# Nanobody edits along the helical face of RelE3

An isoleucine on a helix of RelE3, a putative toxin from Crenothrix polyspora, lay at the centre of this site, where all three binding loops of the starting nanobody met. Other hydrophobic side chains sat beside it, with polar and charged ones around the rim.

Target: MPQIIYSDQSNRDLARLSEFMAKIEPTLRSRVVITIVNAIERLKIFPEIAKPSQDKKYQHMRELFIPFGAAGYAALYEYQEKTDTILIASIRHVREAGYKLNQ

Starting nanobody: EVKLVESGGGLVQPGGSLRLSCAASGSSERLFLMGWYRQTPGKQRDLVADIYTIGLANYGDSVKGRFTISRDNTKNTVYLQMNSLKPEDTAVYYCYGQSSNFKEYWGQGTQVTVSS

The two are predicted to dock like this:
Amino acid sequence: MPQIIYSDQSNRDLARLSEFMAKIEPTLRSRVVITIVNAIERLKIFPEIAKPSQDKKYQHMRELFIPFGAAGYAALYEYQEKTDTILIASIRHVREAGYKLNQ
Amino acid sequence: EVKLVESGGGLVQPGGSLRLSCAASGSSERLFLMGWYRQTPGKQRDLVADIYTIGLANYGDSVKGRFTISRDNTKNTVYLQMNSLKPEDTAVYYCYGQSSNFKEYWGQGTQVTVSS
Repeated sequence: MPQIIYSDQSNRDLARLSEFMAKIEPTLRSRVVITIVNAIERLKIFPEIAKPSQDKKYQHMRELFIPFGAAGYAALYEYQEKTDTILIASIRHVREAGYKLNQ
Repeated sequence: EVKLVESGGGLVQPGGSLRLSCAASGSSERLFLMGWYRQTPGKQRDLVADIYTIGLANYGDSVKGRFTISRDNTKNTVYLQMNSLKPEDTAVYYCYGQSSNFKEYWGQGTQVTVSS
């Protein structure tokens, strides 16, 4: 099964996204993180199930949609076949303008 | 059914250190979130620290900089290194876990006493 590696940016994204929801309702902090991580873990079975990103900067990556409430999150990732590794590059809420890569 | 077993509590002098451990057993289900809460008599449980499988950690304000949480995902075990202990850290420390389907698990607690 593939190994999942979270980039430094994706870890910062998870902290940012969970803290935003925790300010609305504290119990949502863990629900956000667990929902996202659980969805990402399913990539171990189906690493290429998500569509390629439609962002021209990241067409070599895939974008996994993660439902949450009325909206959801998106994870930008790459499956590296030679090392059997799934790199999680960035995570955003679907209503954000884009990923925070190259800040 | 998941069972949480704490160890490492005890009596220590101010300025000392303790290391708490908590192992999850009884199921192969991974706990996505594991951590520690503490409680003194007459008060509600307060978060000390927690950590997700991916290494994202949170700390209570009163322990930040003094306590370090870590986990071993292969052993389903969480550790709390407590340094520079103060009398105010005296409490029952409860192991906490939350599964992928958001079910919560609590340990039976271990007493930590910081006193000269």

All structures and binding outcomes here were computational estimates, and none was measured. Numbering is sequential along each chain and follows no antibody scheme.

The central residue was target Ile34, touched by binder Phe32 in CDR1, Tyr52 in CDR2, and Gln98 and Phe102 in CDR3. Binder Ile54 and Leu56 extended the CDR2 footprint toward target Tyr6, Leu14 and Ala15. All edits were in the binder, and each mutant was compared with the parent, the best design up to that point.

## 1. I54F+F102Y

Binder Ile54 lay against target Tyr6 and Val37, and Phe102 against target Arg31 and Ile34. Predicted affinity decreased sharply, and the mutant could not be placed reliably. A ring at 54 may have been too bulky, though the added hydroxyl at 102 could also have contributed.

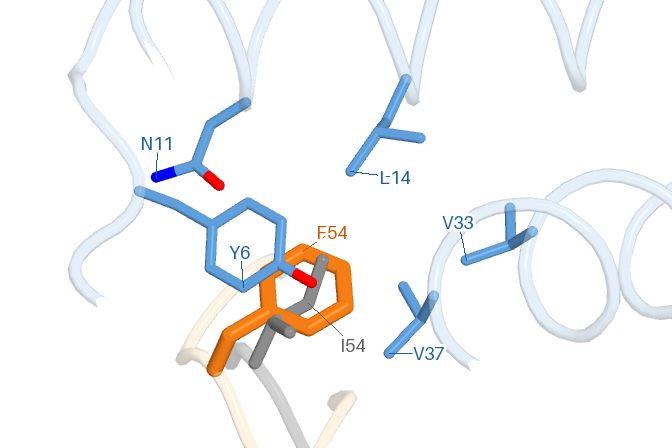
I54F near target Tyr6, Leu14 and Val37, with the old side chain gray, the new one orange and target residues blue. Here and below, any dashes link polar atoms that lie close in one sampled model; a bond that most other predictions lack is treated as absent in the text.

## 2. Y52D+I54L

Binder Tyr52 covered target Ser30, Val33 and Ile34, next to Ile54 on target Tyr6 and Val37. The pair brought a large decrease in predicted affinity and left the binding mode uncertain. Aspartate would put a charge against a largely nonpolar surface, while leucine branches farther from the backbone than isoleucine and might fit differently.

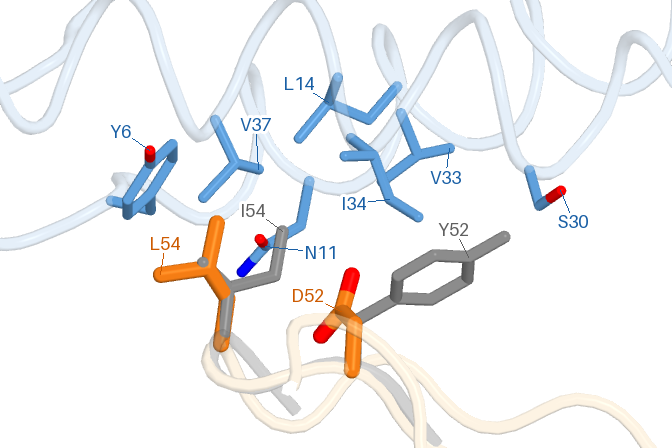
Y52D+I54L laid onto the parent's pose, near target Tyr6, Val33, Ile34 and Val37.

## 3. Y52F+I54K

Binder Tyr52, over target Ser30, Val33 and Ile34, lost its hydroxyl, and Ile54, beside target Tyr6 and Val37, became lysine. Predicted affinity decreased steeply. No dependable complex emerged, but the likelier cause was lysine, whose charge is costly to bury among hydrophobic groups.

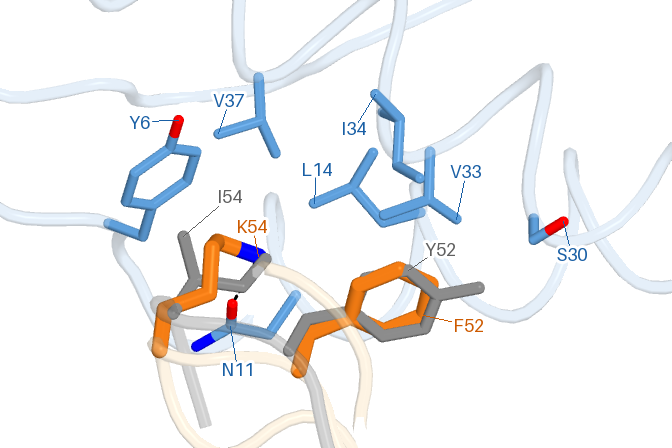
Y52F+I54K with target Tyr6, Ser30, Val33, Ile34 and Val37.

## 4. S100G+F102W

In CDR3, Ser100 grazed target Ile34 and Asn38, while Phe102 rested on target Arg31 and Ile34. Predicted affinity decreased. Trp102 kept both partners, and Gly100 only brushed Ile34. Such similar contacts explained little, although glycine may have loosened the loop or the larger ring may have fitted less well.

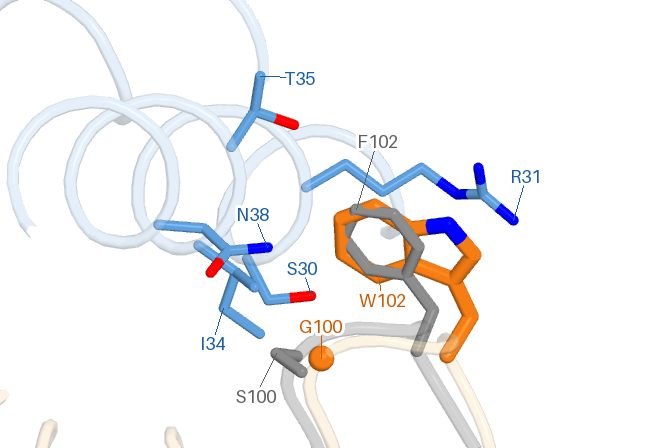
S100G+F102W beside target Arg31, Ile34 and Asn38.

## 5. Y52F+I54V

Both edits trimmed a binder side chain: Tyr52, on target Ser30, Val33 and Ile34, and Ile54, on target Tyr6 and Val37. Predicted affinity increased, and this mutant became the parent.

Phe52 and Val54 retained those partners, while target Arg29 gained a salt bridge to binder Asp50 and a contact with binder Asn58. The smaller side chains may have let CDR2 settle closer. Mutant 3 differed only in having lysine at 54, which showed that valine suited that position far better, but the gain over the start could not be divided between the two edits.

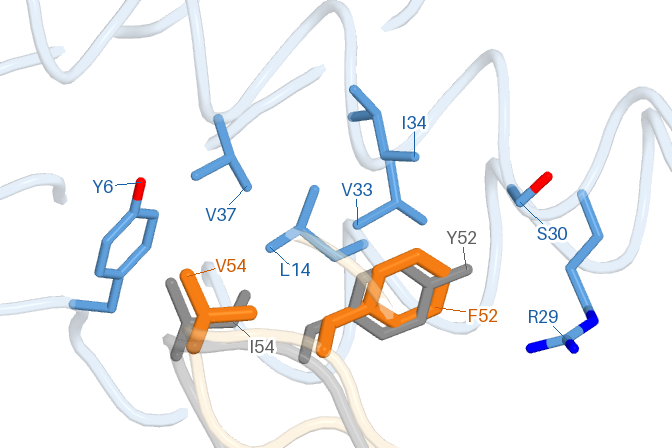
Y52F+I54V among target Tyr6, Arg29, Ser30, Val33, Ile34 and Val37.

## 6. F52T+L56P

Binder Phe52 spanned target Ser30, Val33 and Ile34, and Leu56 reached target Leu14 and Ala15. A large decrease in predicted affinity followed, with no trustworthy placement. Threonine offers much less nonpolar surface than a ring, and proline could have both withdrawn the leucine contacts and bent CDR2.

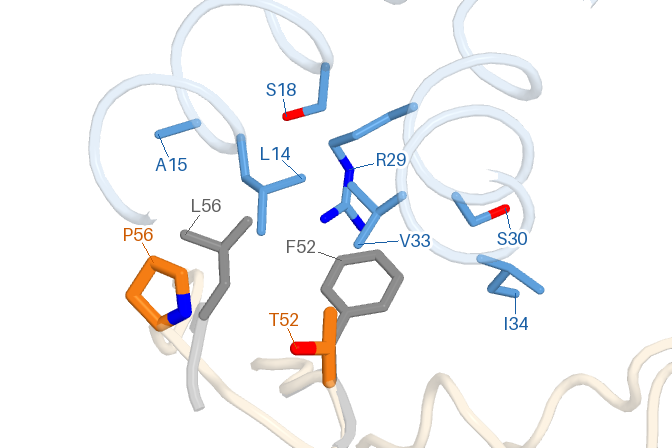
F52T+L56P superposed on the parent's pose, near target Leu14, Ala15, Val33 and Ile34.

## 7. Q98L+F102D

Binder Gln98 hydrogen-bonded to target Ser30 and touched Ile34, while Phe102 leaned on target Arg31 and Ile34. Predicted affinity decreased greatly, and the complex was poorly defined. Aspartate could in principle pair with Arg31, but it probably could not replace the ring's cover of Ile34. The effect of Leu98 was not separable.

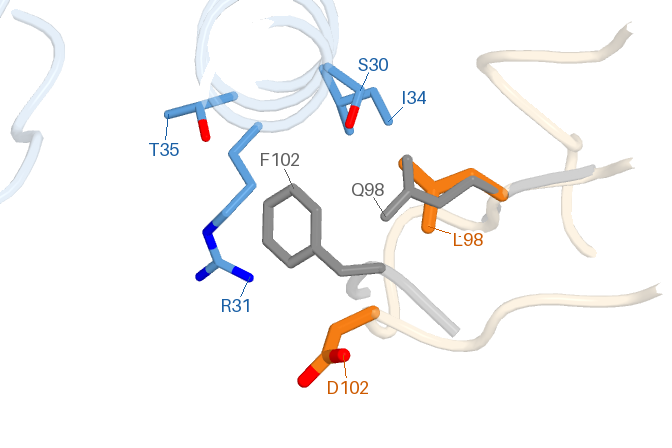
Q98L+F102D laid onto the parent's pose, beside target Ser30, Arg31 and Ile34.

## 8. F32L+F52H

Two binder rings were replaced: Phe32, against target Ile34, Val37 and Asn38, and Phe52, against target Ser30, Val33 and Ile34. The mutant showed a steep decrease in predicted affinity and no convincing binding mode. Leucine has a shorter reach and histidine is more polar, so together they may have weakened packing on two sides of Ile34.

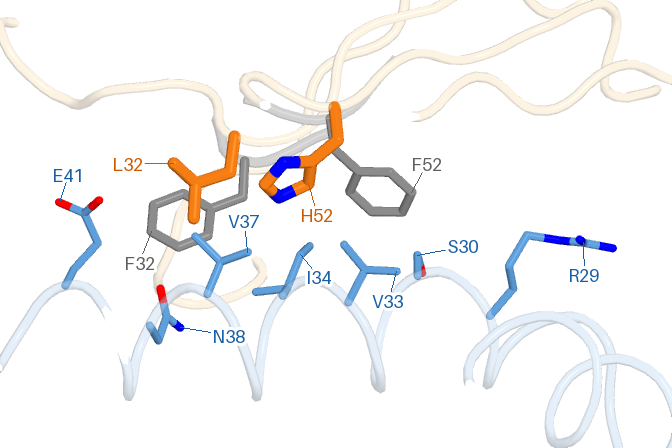
F32L+F52H with target Ser30, Val33, Ile34, Val37 and Asn38.

## 9. L33M+S100L

Binder Leu33 made only glancing contact with target Ser30 and Ile34, as Ser100 did with target Ile34 and Asn38. Predicted affinity decreased sharply, leaving the pose unresolved. The light original contacts did not explain this; leucine may have crowded position 100, or methionine may have disturbed the base of CDR1.

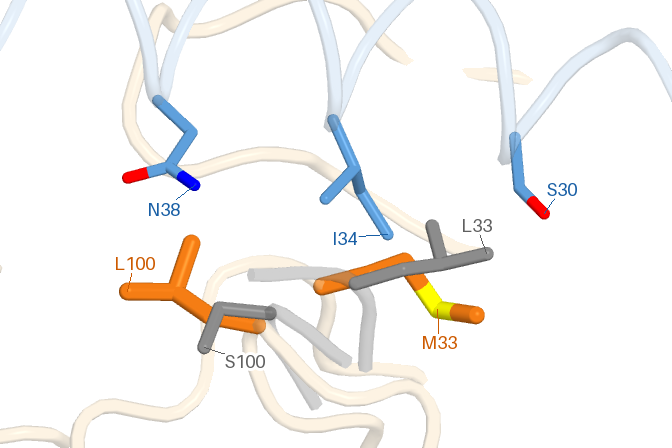
L33M+S100L near target Ser30, Ile34 and Asn38.

## 10. S100N+F102M

Binder Ser100 skimmed target Ile34 and Asn38, and Phe102 bridged target Arg31 and Ile34. These edits decreased predicted affinity.

Asn100 stayed marginal, and Met102 held Arg31 but no longer Ile34. Binder Phe52 also left Ile34 and picked up target Arg29, Phe32 lost target Asn38, and a salt bridge between binder Arg30 and target Glu41 broke. The binder appeared to have shifted, leaving Ile34 less well covered.

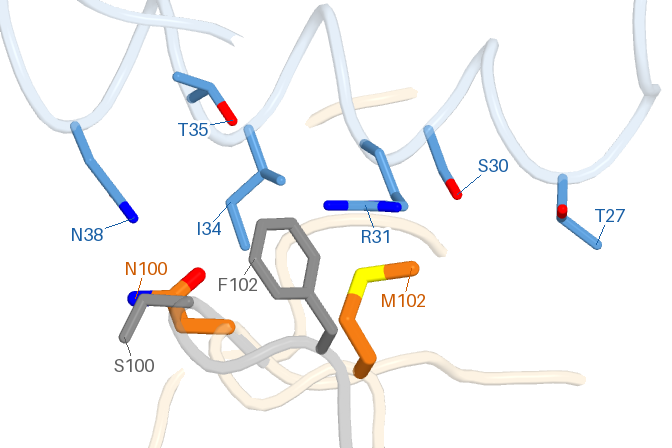
S100N+F102M beside target Arg31, Ile34 and Asn38.

## 11. F52V+V54F

This mutant swapped binder Phe52, on target Ser30, Val33 and Ile34, with Val54, on target Tyr6 and Val37. Predicted affinity decreased heavily, and no reliable pose was found. With composition unchanged, placement evidently mattered: valine probably underfilled position 52, while phenylalanine may have overfilled 54, as suspected in mutant 1.

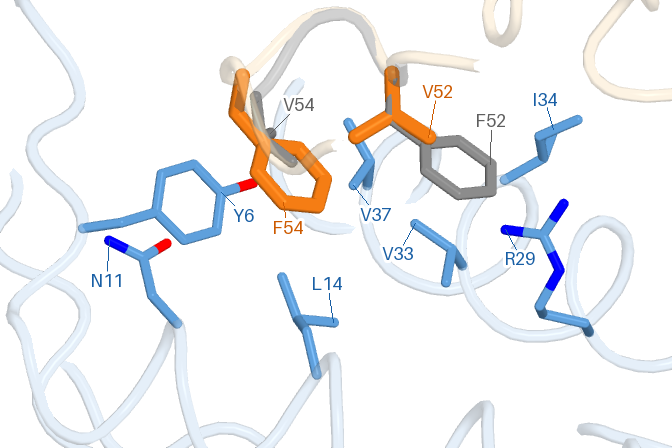
F52V+V54F superposed on the parent's pose, near target Tyr6, Val33, Ile34 and Val37.

## 12. R30N+S100T

Binder Arg30 formed the salt bridge with target Glu41, and Ser100 lightly touched target Ile34 and Asn38. The decrease in predicted affinity was large.

Asn30 had no steady partner, and Thr100 remained peripheral. Binder Phe52 and Gln98 both came off Ile34, while Phe32 exchanged target Asn38 for Val33. The loss of central packing may have mattered more than the missing salt bridge at the rim.

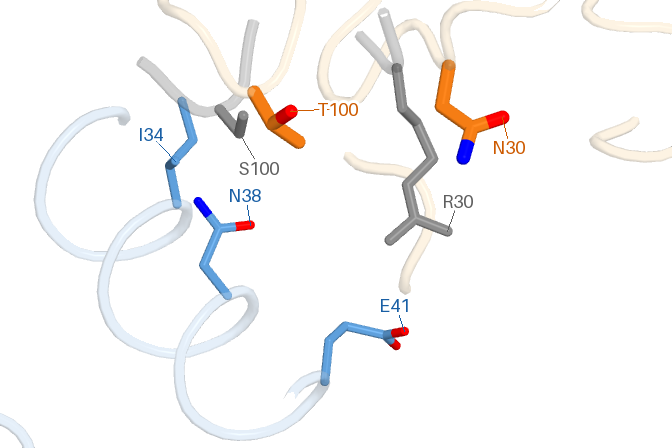
R30N+S100T with target Ile34, Asn38 and Glu41.

## 13. F32R+Q98I

Binder Phe32 sat against target Ile34, Val37 and Asn38, while Gln98 touched Ile34 and hydrogen-bonded to target Ser30. Predicted affinity increased, and both edits were carried forward.

Arg32 still lay along Ile34 and Val37 and now hydrogen-bonded to Asn38, as did the backbone of binder Ser100. Ile98 kept the Ile34 contact without the bond to Ser30. The salt bridge from binder Arg30 to target Glu41 disappeared, so neither of these polar links was essential. Arginine probably suited this boundary because its aliphatic stem can cover nonpolar residues while its tip reaches a polar one. Isoleucine may also have improved the central packing.

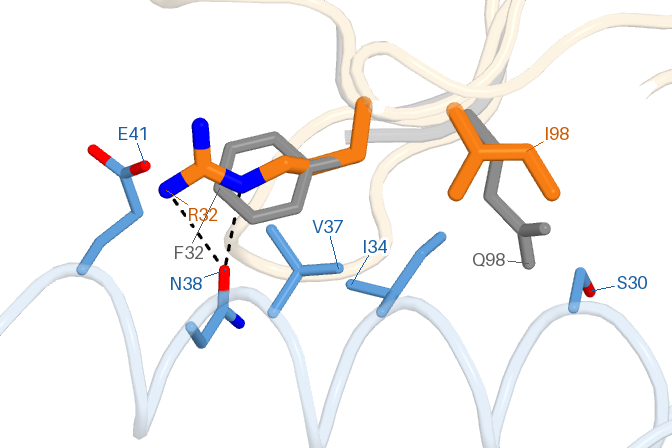
F32R+Q98I among target Ser30, Ile34, Val37 and Asn38.

## 14. R32Y+D50E

Binder Arg32 covered target Ile34 and Val37 and bonded to Asn38, while Asp50 paired with target Arg29. For this mutant, predicted affinity decreased. Tyr32 touched the same three residues, but both hydrogen bonds to Asn38 were gone, and Glu50 only grazed Arg29. These polar contacts seemed to need precise geometry, since keeping the negative charge had not preserved the salt bridge.

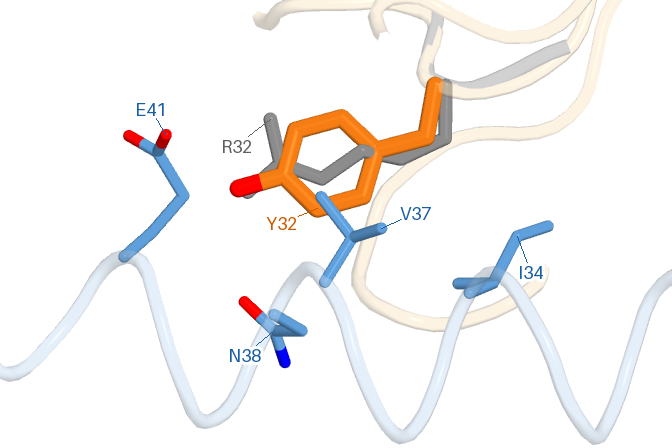
R32Y beside target Ile34, Val37, Asn38 and Glu41.

## 15. A57T+N58G

Binder Ala57 had no persistent target contact, and Asn58 rested against target Arg29. An increase in predicted affinity made this mutant the parent. Thr57 still had no steady partner, and Gly58 scarcely reached Arg29, so the contacts did not account for the gain. A change in the CDR2 backbone, or more room for Arg29, was possible.

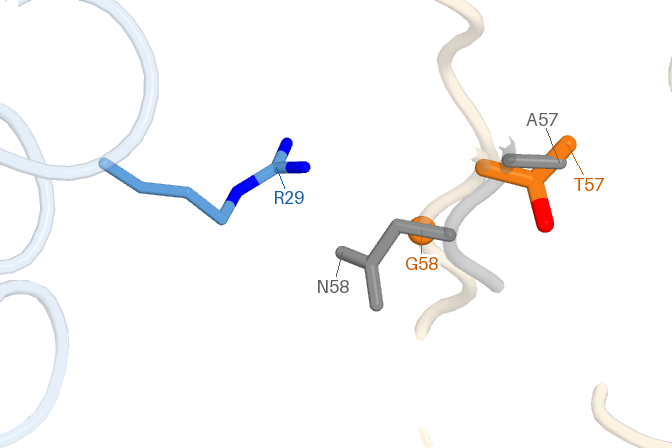
A57T+N58G near target Arg29.

## 16. L31I+N101G

Neither binder Leu31 in CDR1 nor Asn101 in CDR3 touched the target consistently. Predicted affinity was essentially unchanged, and the parent was kept. The new residues also stayed clear of the target, which probably explained their tolerance. Binder Leu56 lost its contact with target Leu14 at no evident net cost.

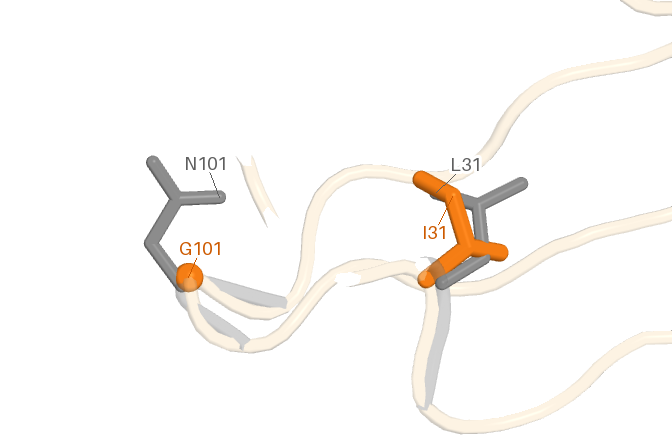
L31I+N101G, with no target residue close enough to be drawn.

## The final design

Mutant 15 was the best overall, carrying F32R+Y52F+I54V+A57T+N58G+Q98I. Its interface was modelled with confidence, and its predicted affinity had increased greatly over the start.

Final nanobody: EVKLVESGGGLVQPGGSLRLSCAASGSSERLRLMGWYRQTPGKQRDLVADIFTVGLTGYGDSVKGRFTISRDNTKNTVYLQMNSLKPEDTAVYYCYGISSNFKEYWGQGTQVTVSS

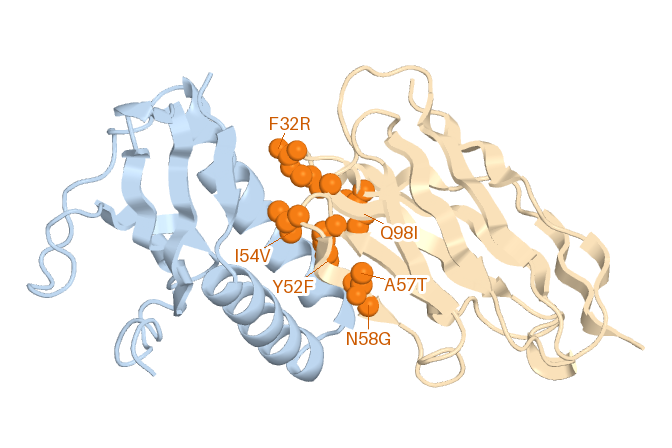
The final complex, with the target pale blue, the binder pale orange and side chains that differ from the start as orange spheres.

## What the predictions favored

The predictions favored close nonpolar cover of target Ile34, supplied by binder Phe52, Ile98, Phe102 and the stem of Arg32. Position 52 did best with a hydrophobic ring, and no mutant replacing Phe102 improved on its parent. Against target Tyr6 and Val37, position 54 favored a compact, beta-branched residue, while Leu56 gave hydrophobic contact with target Leu14 and Ala15.

At the rim, the favored arrangement paired binder Asp50 with target Arg29 and offered target Asn38 hydrogen bonds from Arg32 and the Ser100 backbone. Thr57 with Gly58 helped for unclear reasons. Binder Arg30 ended near target Lys44, a potentially repulsive pairing, although the only mutant that replaced it fared much worse.

The predictions disfavored mutants with small or polar residues at 52, a ring, leucine or lysine at 54, proline at 56, aspartate at 102, or a replacement for Ser100. Because every mutant carried two edits, most of these single-position preferences remained inferences.